A nanobody against precorrin-2 C(20)-methyltransferase

The starting design is a 120-residue nanobody that rests its three CDR loops and part of its framework on a patch of helices, strands and loops of precorrin-2 C(20)-methyltransferase from Clostridia. All structures and binding outcomes here are computed, and none has been tested by experiment.

Target sequence: MRKGKLYGVGVGPGDKELLTLKALRVLKEADIIASPVTKGGGKAAYDIVSEYIKDKKVIEFVMPMSKDHSELRKNYEETANMIAGYLDKGADIAFITLGDVTVYSTYMKVNEIVKDMGFETELIPGITSFCAAAARLNTALCERNEPLVIMPASYELSADLMLLPGTKVFMKAGREADRLCDILRDCGCDAKVYMAERCGMEGERFAYNLEEINMPVGYFTLFIVKQHMAEE

Starting design: EVQLVESGGGLVQPGGSLRLSCTTSTSIFNPDIMGWYRQAPGKQRELVASIIISGRIHYADSMKGRFTISRDNARNTVFLEMNNLTTEDTAVYYCNAFVIPSFGRSENYWGQGTQVTVSS

Here is the predicted structure of the unmutated complex.
């Protein structure tokens, strides 16, 4: 008997035109769509694809914002078990994820558990938020031989990190944005700072320097900080 | 509170046909997957066929070409048409429904079964 297959599908960061042809095909062919929701009811990934999946069964999974590793593990295991129930009965599931499925996606924890259970899985890439943001800001994300470092805004910041040449991308800034801005003002570096909030979504905002940033900012906020190497 | 009610079983000669049906006892039950399983004496319960709310169908390999499953999603009714029956098809046939409840636990619902006997 054929078991179902689990697809992790990146749907892009907000702009519906950044949905890939492969993602659209997988969404159309799947038996059931799994959609993450926050405790506050947010459904960003669903909103991007809703017009293409109107005739599909959608099952919702609450994805916690907790820092408690025990609570998170229990949630991932419960989610994986529910998904496995459908797969065991031959249903294909597409689990949608905002942006790209491999970049800081909690879905990957569920994916590994389902794979370890012996089910077939496949990942469908999506356009990342920082690539979309750089394009909207009309600036190169990274240049020459300079490194690109991508990190969550909650990552522990040091003076050495802020002085590293190249591009630093700080994702999911939200409540860390004030602290990040303070560090950038105080660092004594000559960095070019950009901000994108809700890029491609309703209510999007952009800033081309620290002075343009109006607090507060939401969870879907990223910073692009470009520090060029000294010419000497 | 949810009951699955099978009908259509009975005695039939080899080469004959039967049509099984299964309905829910309540109108609010909306399962994601419905199907038929069977259990012969001394054997384990085995899948015969299943149908997903999407319309996708699965058959056990031994039933291919002889059995047809169909579903009326509006009435949550599933049917099994069985043709060219042999004595090896003698078993109790069970209706199954599968759904994930709102609290994230999966549930299988089973009917009480209907006897199919294929005998000369």
């Amino acid at each position: 008997m054929r078991k179902g297959k689990l697809y992790g599908v990146g749907v892009g960061p907000g702009d519906k035109e950044l949905l890939t042809l492969k993602a659209l095909r997988v969404l159309k062919e799947a038996d059931i769509i799994a959609s993450p929701v926050t405790k506050g009811g947010g459904k960003a990934a669903y909103d991007i694809v809703s017009e293409y999946i109107k005739d599909k069964k959608v099952i919702e999974f609450v994805m916690p914002m907790s820092k408690d590793h025990s609570e998170l593990r229990k949630n991932y295991e419960e989610t994986a078990n529910m998904i496995a129930g459908y797969l065991d009965k031959g249903a294909d599931i597409a689990f949608i994820t905002l942006g790209d499925v491999t970049v800081y996606s909690t879905y990957m924890k569920v994916n590994e558990i389902v794979k370890d259970m012996g089910f077939e899985t496949e990942l469908i890439p999506g356009i990342t938020s920082f690539c979309a943001a750089a394009a909207r800001l009309n600036t190169a994300l990274c240049e020459r031989n300079e490194p690109l470092v991508i990190m969550p805004a909650s990552y522990e910041l040091s003076a050495d990190l802020m002085l590293l040449p190249g591009t630093k991308v700080f994702m999911k800034a939200g409540r860390e944005a004030d602290r990040l801005c303070d560090i950038l003002r105080d660092c004594g570096c000559d960095a070019k700072v950009y901000m994108a909030e809700r890029c491609g979504m309703e209510g999007e905002r952009f800033a081309y320097n620290l002075e343009e940033i109006n607090m507060p900012v939401g969870y879907f906020t990223l910073f692009i900080v470009k520090q060029h190497m000294a010419e000497e | 509170e949810v009951q699955l009610v099978e009908s259509g079983g009975g005695l039939v000669q080899p080469g004959g046909s039967l049509r099984l049906s299964c309905t829910t006892s309540t109108s609010i039950f909306n399962p994601d997957i419905m199907g038929w399983y069977r259990q012969a004496p001394g054997k384990q319960r085995e899948l015969v066929a299943s149908i997903i709310i999407s319309g996708r169908i699965h058959y056990a390999d031994s039933m291919k070409g002889r059995f047809t499953i169909s579903r009326d999603n509006a009435r949550n009714t599933v049917f099994l048409e069985m043709n060219n029956l042999t004595t090896e098809d003698t078993a109790v046939y069970y209706c199954n429904a599968f759904v994930i409840p709102s609290f994230g636990r999966s549930e299988n619902y089973w009917g009480q079964g209907t006897q199919v006997t294929v005998s000369s």

Numbering is sequential along each chain, with no antibody scheme. Target K89 is surrounded by binder side chains: Y37, N96 and N108 hydrogen-bond to it, while I33 and F98 lie against it. In CDR2, binder I52, S54 and R56 gather around target D31. Binder D32 pairs with target K57, and binder I100 covers target M82 and Y86. This design is the first running best.

With I52→F/R105→L in place, the target is predicted to be engaged far worse than by the running best. Binder I52 originally sits against target D31 and A91, while R105, in CDR3, only grazes target M82. The variant has no reliable pose. The phenyl ring may crowd CDR2, but the replacements cannot be judged separately.

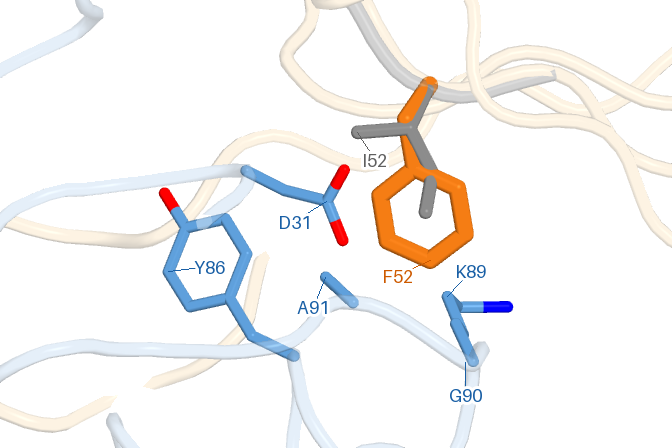
I52→F is overlaid on the earlier pose near target D31 and A91, with the old side chain gray, the new one orange and target residues blue. The close-ups each come from a single predicted structure, whose polar contacts are dashed; only those that persist from model to model count as bonds in the text.

The computed binding call for I52→V/F98→L is a large loss. Valine offers less surface to target D31 and A91, and leucine removes the CDR3 ring that lies across target G85, Y86 and K89. No dependable placement emerges, so loosened packing is only an inference.

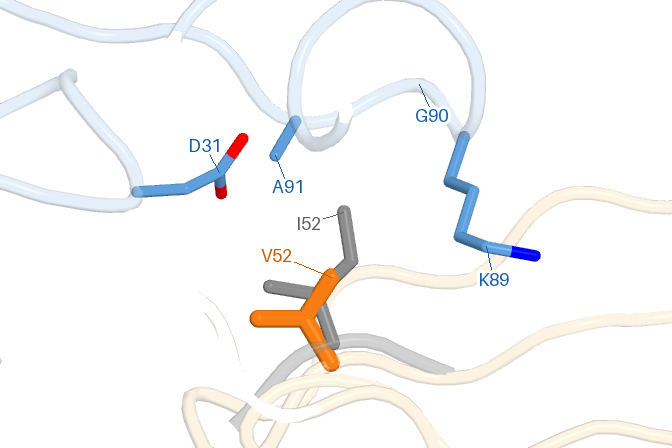
I52→V is overlaid on the earlier pose beside target D31, G90 and A91.

If I52→L/R56→L is made, the binder is expected to bind far worse. Binder R56 forms salt bridges with target D31 and D92 and hydrogen-bonds to the backbone of target E29. Leucine can do neither, which may outweigh any relief of repulsion from target R2. The altered branching at binder position 52 could also matter, and the new pose is uncertain.

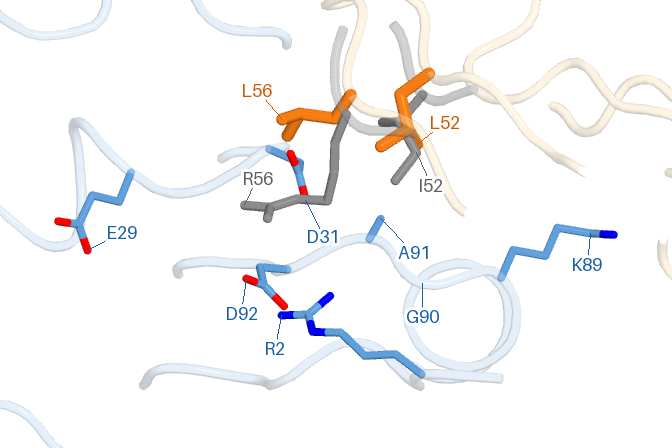
I52→L/R56→L is superimposed on the earlier pose near target R2, E29, D31 and D92.

In silico, S54→L/I100→V should sharply lower affinity for the target. The first replacement removes the hydroxyl that bonds to target D31, and the second shortens the CDR3 side chain over target M82 and Y86. Leucine is a poor partner for a carboxylate, though without a trustworthy pose this pair alone cannot locate the damage.

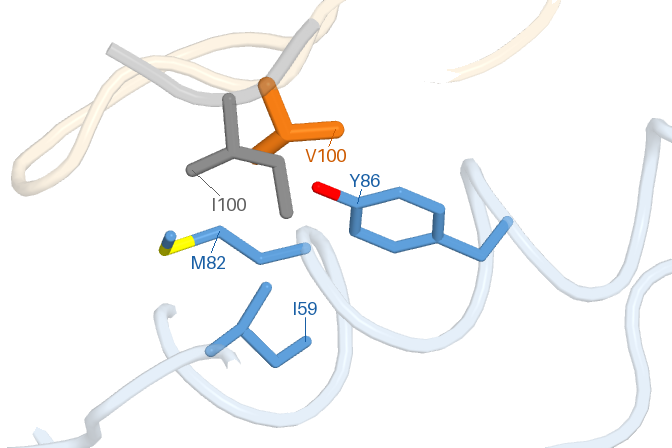
I100→V is shown with target I59, M82 and Y86.

With F98→G/I100→L in place, modelled engagement is much weaker than for the running best. Glycine strips away the ring covering the target helix at G85, Y86 and K89 and may loosen CDR3, while leucine reshapes the neighbouring contact. The variant settles into no clear position.

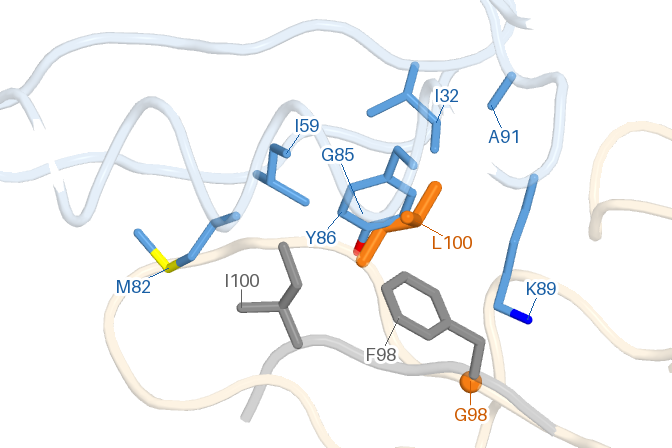
F98→G/I100→L is laid onto the earlier pose against target M82, G85, Y86 and K89.

The predicted call for S54→R/H58→S is a heavy loss. In the running best, these CDR2 residues hydrogen-bond to target D31 and the backbone of target G90, respectively. Arginine suits aspartate in charge but may be too long here, and serine may fall short of the backbone. The pose is too uncertain to confirm either idea.

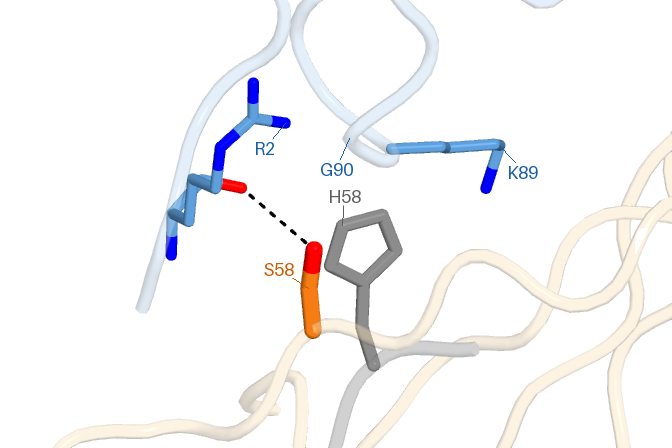
H58→S is shown with target R2, K89 and G90.

If I33→V/I100→V is made, the binder is predicted to bind about equally well. V33, in CDR1, still touches target K89, and V100 stays against target M82 and Y86, adding a backbone hydrogen bond to the latter. Binder S50 also bonds to the backbone of target K89, and binder I52 reaches target G90. The smaller side chains seem sufficient, but they are not carried forward.

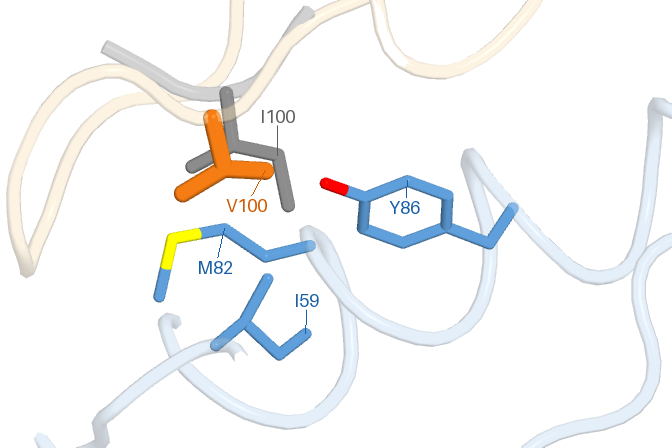
I100→V appears beside target I59, M82 and Y86.

In silico, S54→H/I100→V should greatly reduce affinity, and no convincing pose is found. Since V100 is tolerated alongside V33, suspicion falls on binder position 54. Leucine, arginine and histidine there all accompany large losses, suggesting that the space beside target D31 suits a small hydrogen-bond donor.

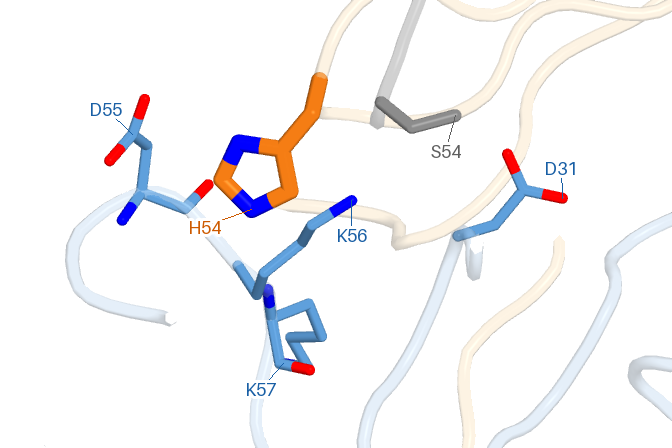
S54→H is shown with target D31, D55, K56 and K57.

With D32→Y/R56→Y in place, the target is expected to be held far less well. Binder D32, in CDR1, forms a salt bridge with target K57 and a hydrogen bond with target Y86, while R56 pairs with target D31 and D92. Bulky, neutral tyrosines erase both charges, a plausible reason why the variant lacks a well-defined placement.

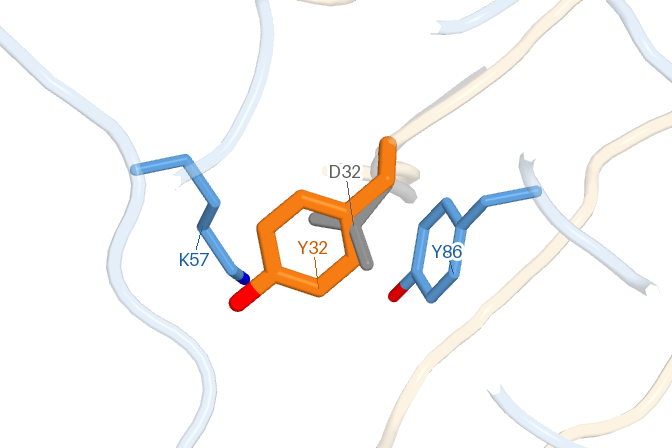
D32→Y is overlaid on the earlier pose beside target K57 and Y86.

For S54→D/R56→H, the computed call is a large loss. Aspartate puts a negative charge where serine bonds to target D31, and histidine is shorter than arginine and mostly neutral. The new contacts cannot be read reliably, but CDR2 probably becomes a poor electrostatic match for target D31 and D92.

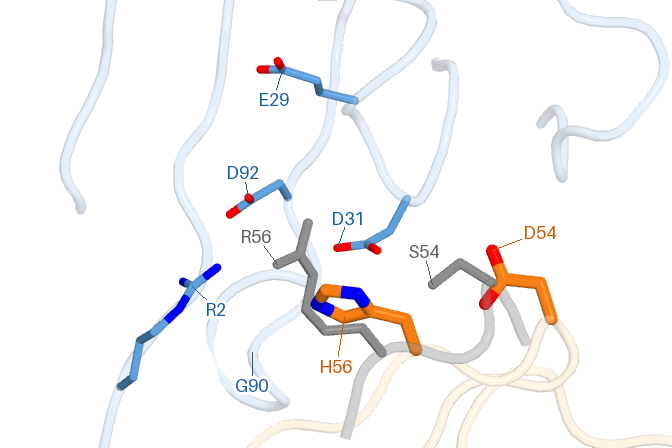
S54→D/R56→H is shown with target R2, E29, D31 and D92.

If H58→S/N96→W is made, predicted binding is far worse. The binder gives up the histidine that bonds to the backbone of target G90 and the CDR3 amide that bonds to target K89. Tryptophan may be too large for the lysine's crowded surroundings, but the pose is unresolved, and S58 also appears in an earlier loss.

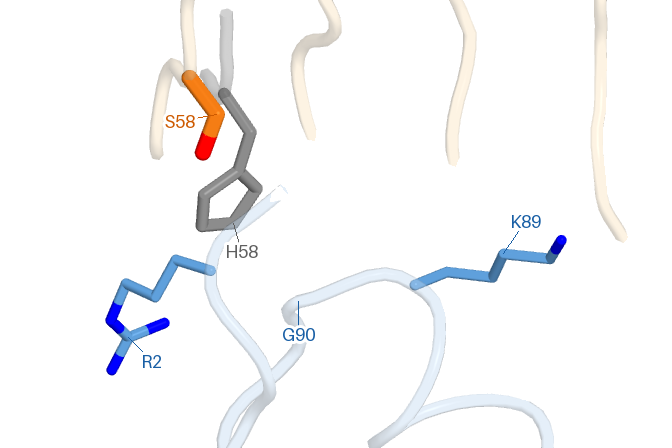
H58→S appears beside target R2, K89 and G90.

In silico, H58→N/N108→D should raise affinity for the target. In CDR3, D108 turns a hydrogen bond with target K89 into a salt bridge. N58 lets go of target G90 and rests against target M1 instead. The added charge pairing is the likelier source of the gain, although neither replacement is tested alone. Both are carried forward in the new running best.

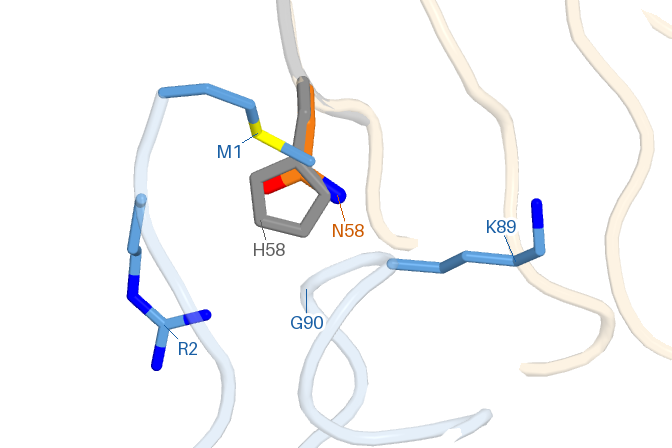
H58→N is shown with target M1, R2, K89 and G90.

With F29→S/I33→V in place, the modelled target is engaged about as well as by the running best. Binder position 29, in CDR1, makes no lasting contact with either side chain, and V33 lies against target K89 as isoleucine does. Binder S50 gains a bond to that lysine's backbone and N58 touches target G90, without evident benefit. The running best is unchanged.

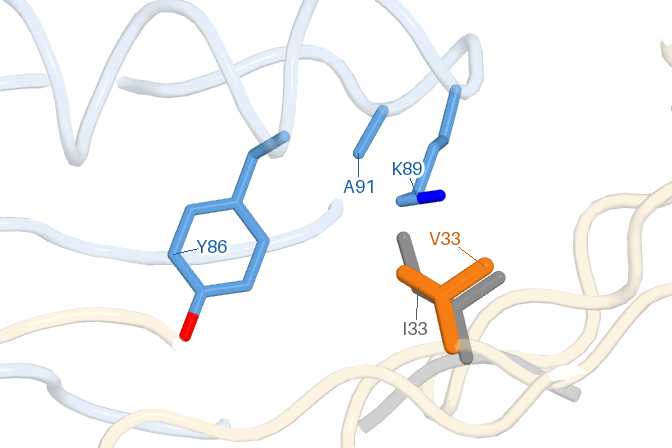
I33→V is shown with target Y86, K89 and A91.

The predicted binding call for I100→T/F103→G is a large gain. In the running best, I100 makes nonpolar contact with target I59, F61, M82 and Y86. T100 stays against target I59, hydrogen-bonds to target Y86, and uses its backbone to bond with target K57 and Y86. Binder position 103 has no persistent contact before or after.

Elsewhere, binder R105 gains a salt bridge with target E78, while S50 and N58 bond to the backbones of target K89 and G90, respectively. Threonine keeps a branched shape while adding a hydroxyl, and glycine may let CDR3 settle differently, so the credit belongs to the pair. This variant becomes the running best.

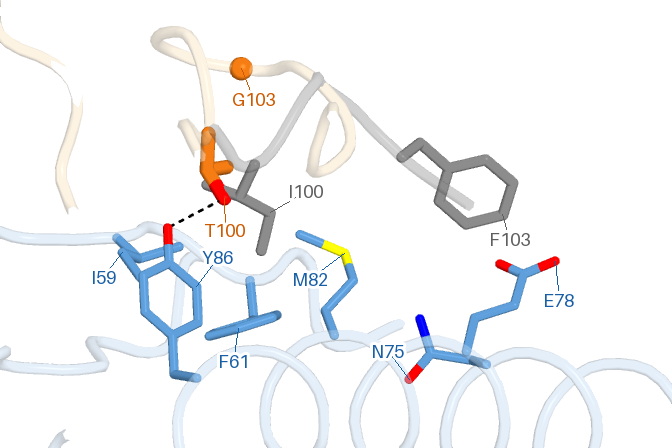
I100→T/F103→G is shown with target I59, F61, E78, M82 and Y86.

If D32→N/I52→F is made, the binder is expected to bind far worse. N32 keeps the hydrogen bond to target Y86 but loses the salt bridge to target K57. F52 touches target G90 as well as D31 and A91, yet its neighbours are disturbed: binder R56 loses its salt bridge with target D92 and its packing against target R2, and takes over from N58 in bonding to the backbone of target G90. Lost charge pairing and crowding in CDR2 may both contribute. Neither replacement is kept.

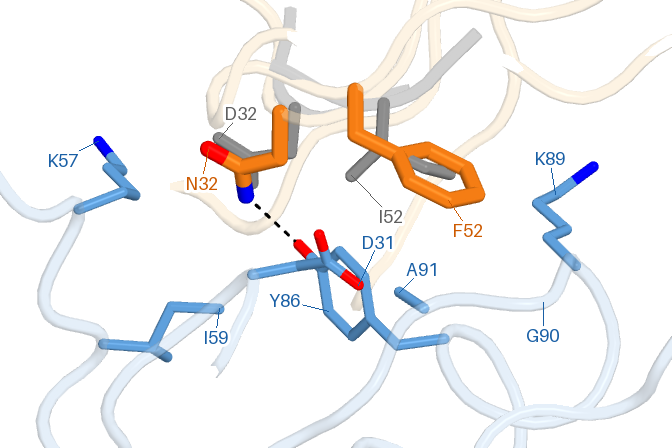
D32→N/I52→F is shown with target D31, K57, Y86, G90 and A91.

The best design overall carries H58→N/I100→T/F103→G/N108→D. It has a confidently modelled interface and is predicted to bind far better than the start.

Final design: EVQLVESGGGLVQPGGSLRLSCTTSTSIFNPDIMGWYRQAPGKQRELVASIIISGRINYADSMKGRFTISRDNARNTVFLEMNNLTTEDTAVYYCNAFVTPSGGRSEDYWGQGTQVTVSS

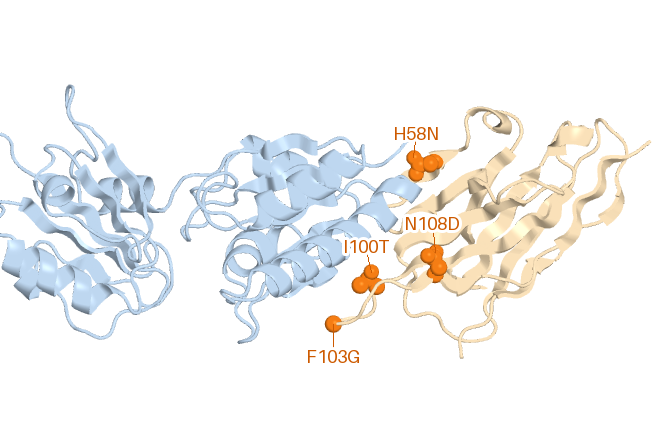
The final complex shows the target in pale blue and the binder in pale orange, with side chains that differ from the start as orange spheres.

The predictions favor a binder that answers this target's charges: D32 for target K57, R56 for target D31 and D92, R105 for target E78, and D108 for target K89. Around that lysine, they favor hydrogen-bond partners at binder positions 37, 50 and 96, an aromatic ring at 98, and isoleucine or valine at 33. CDR2 fares best with isoleucine at 52, a small serine at 54 and, alongside D108, asparagine at 58. CDR3 fares best with threonine at 100 together with glycine at 103.

Because the replacements come in pairs, the warnings are inferences. The predictions argue against removing the charges at binder positions 32 and 56, reshaping 52, adding bulk at 54 or 96, placing an acid at 54, shortening 58 to serine, or giving up the ring at 98.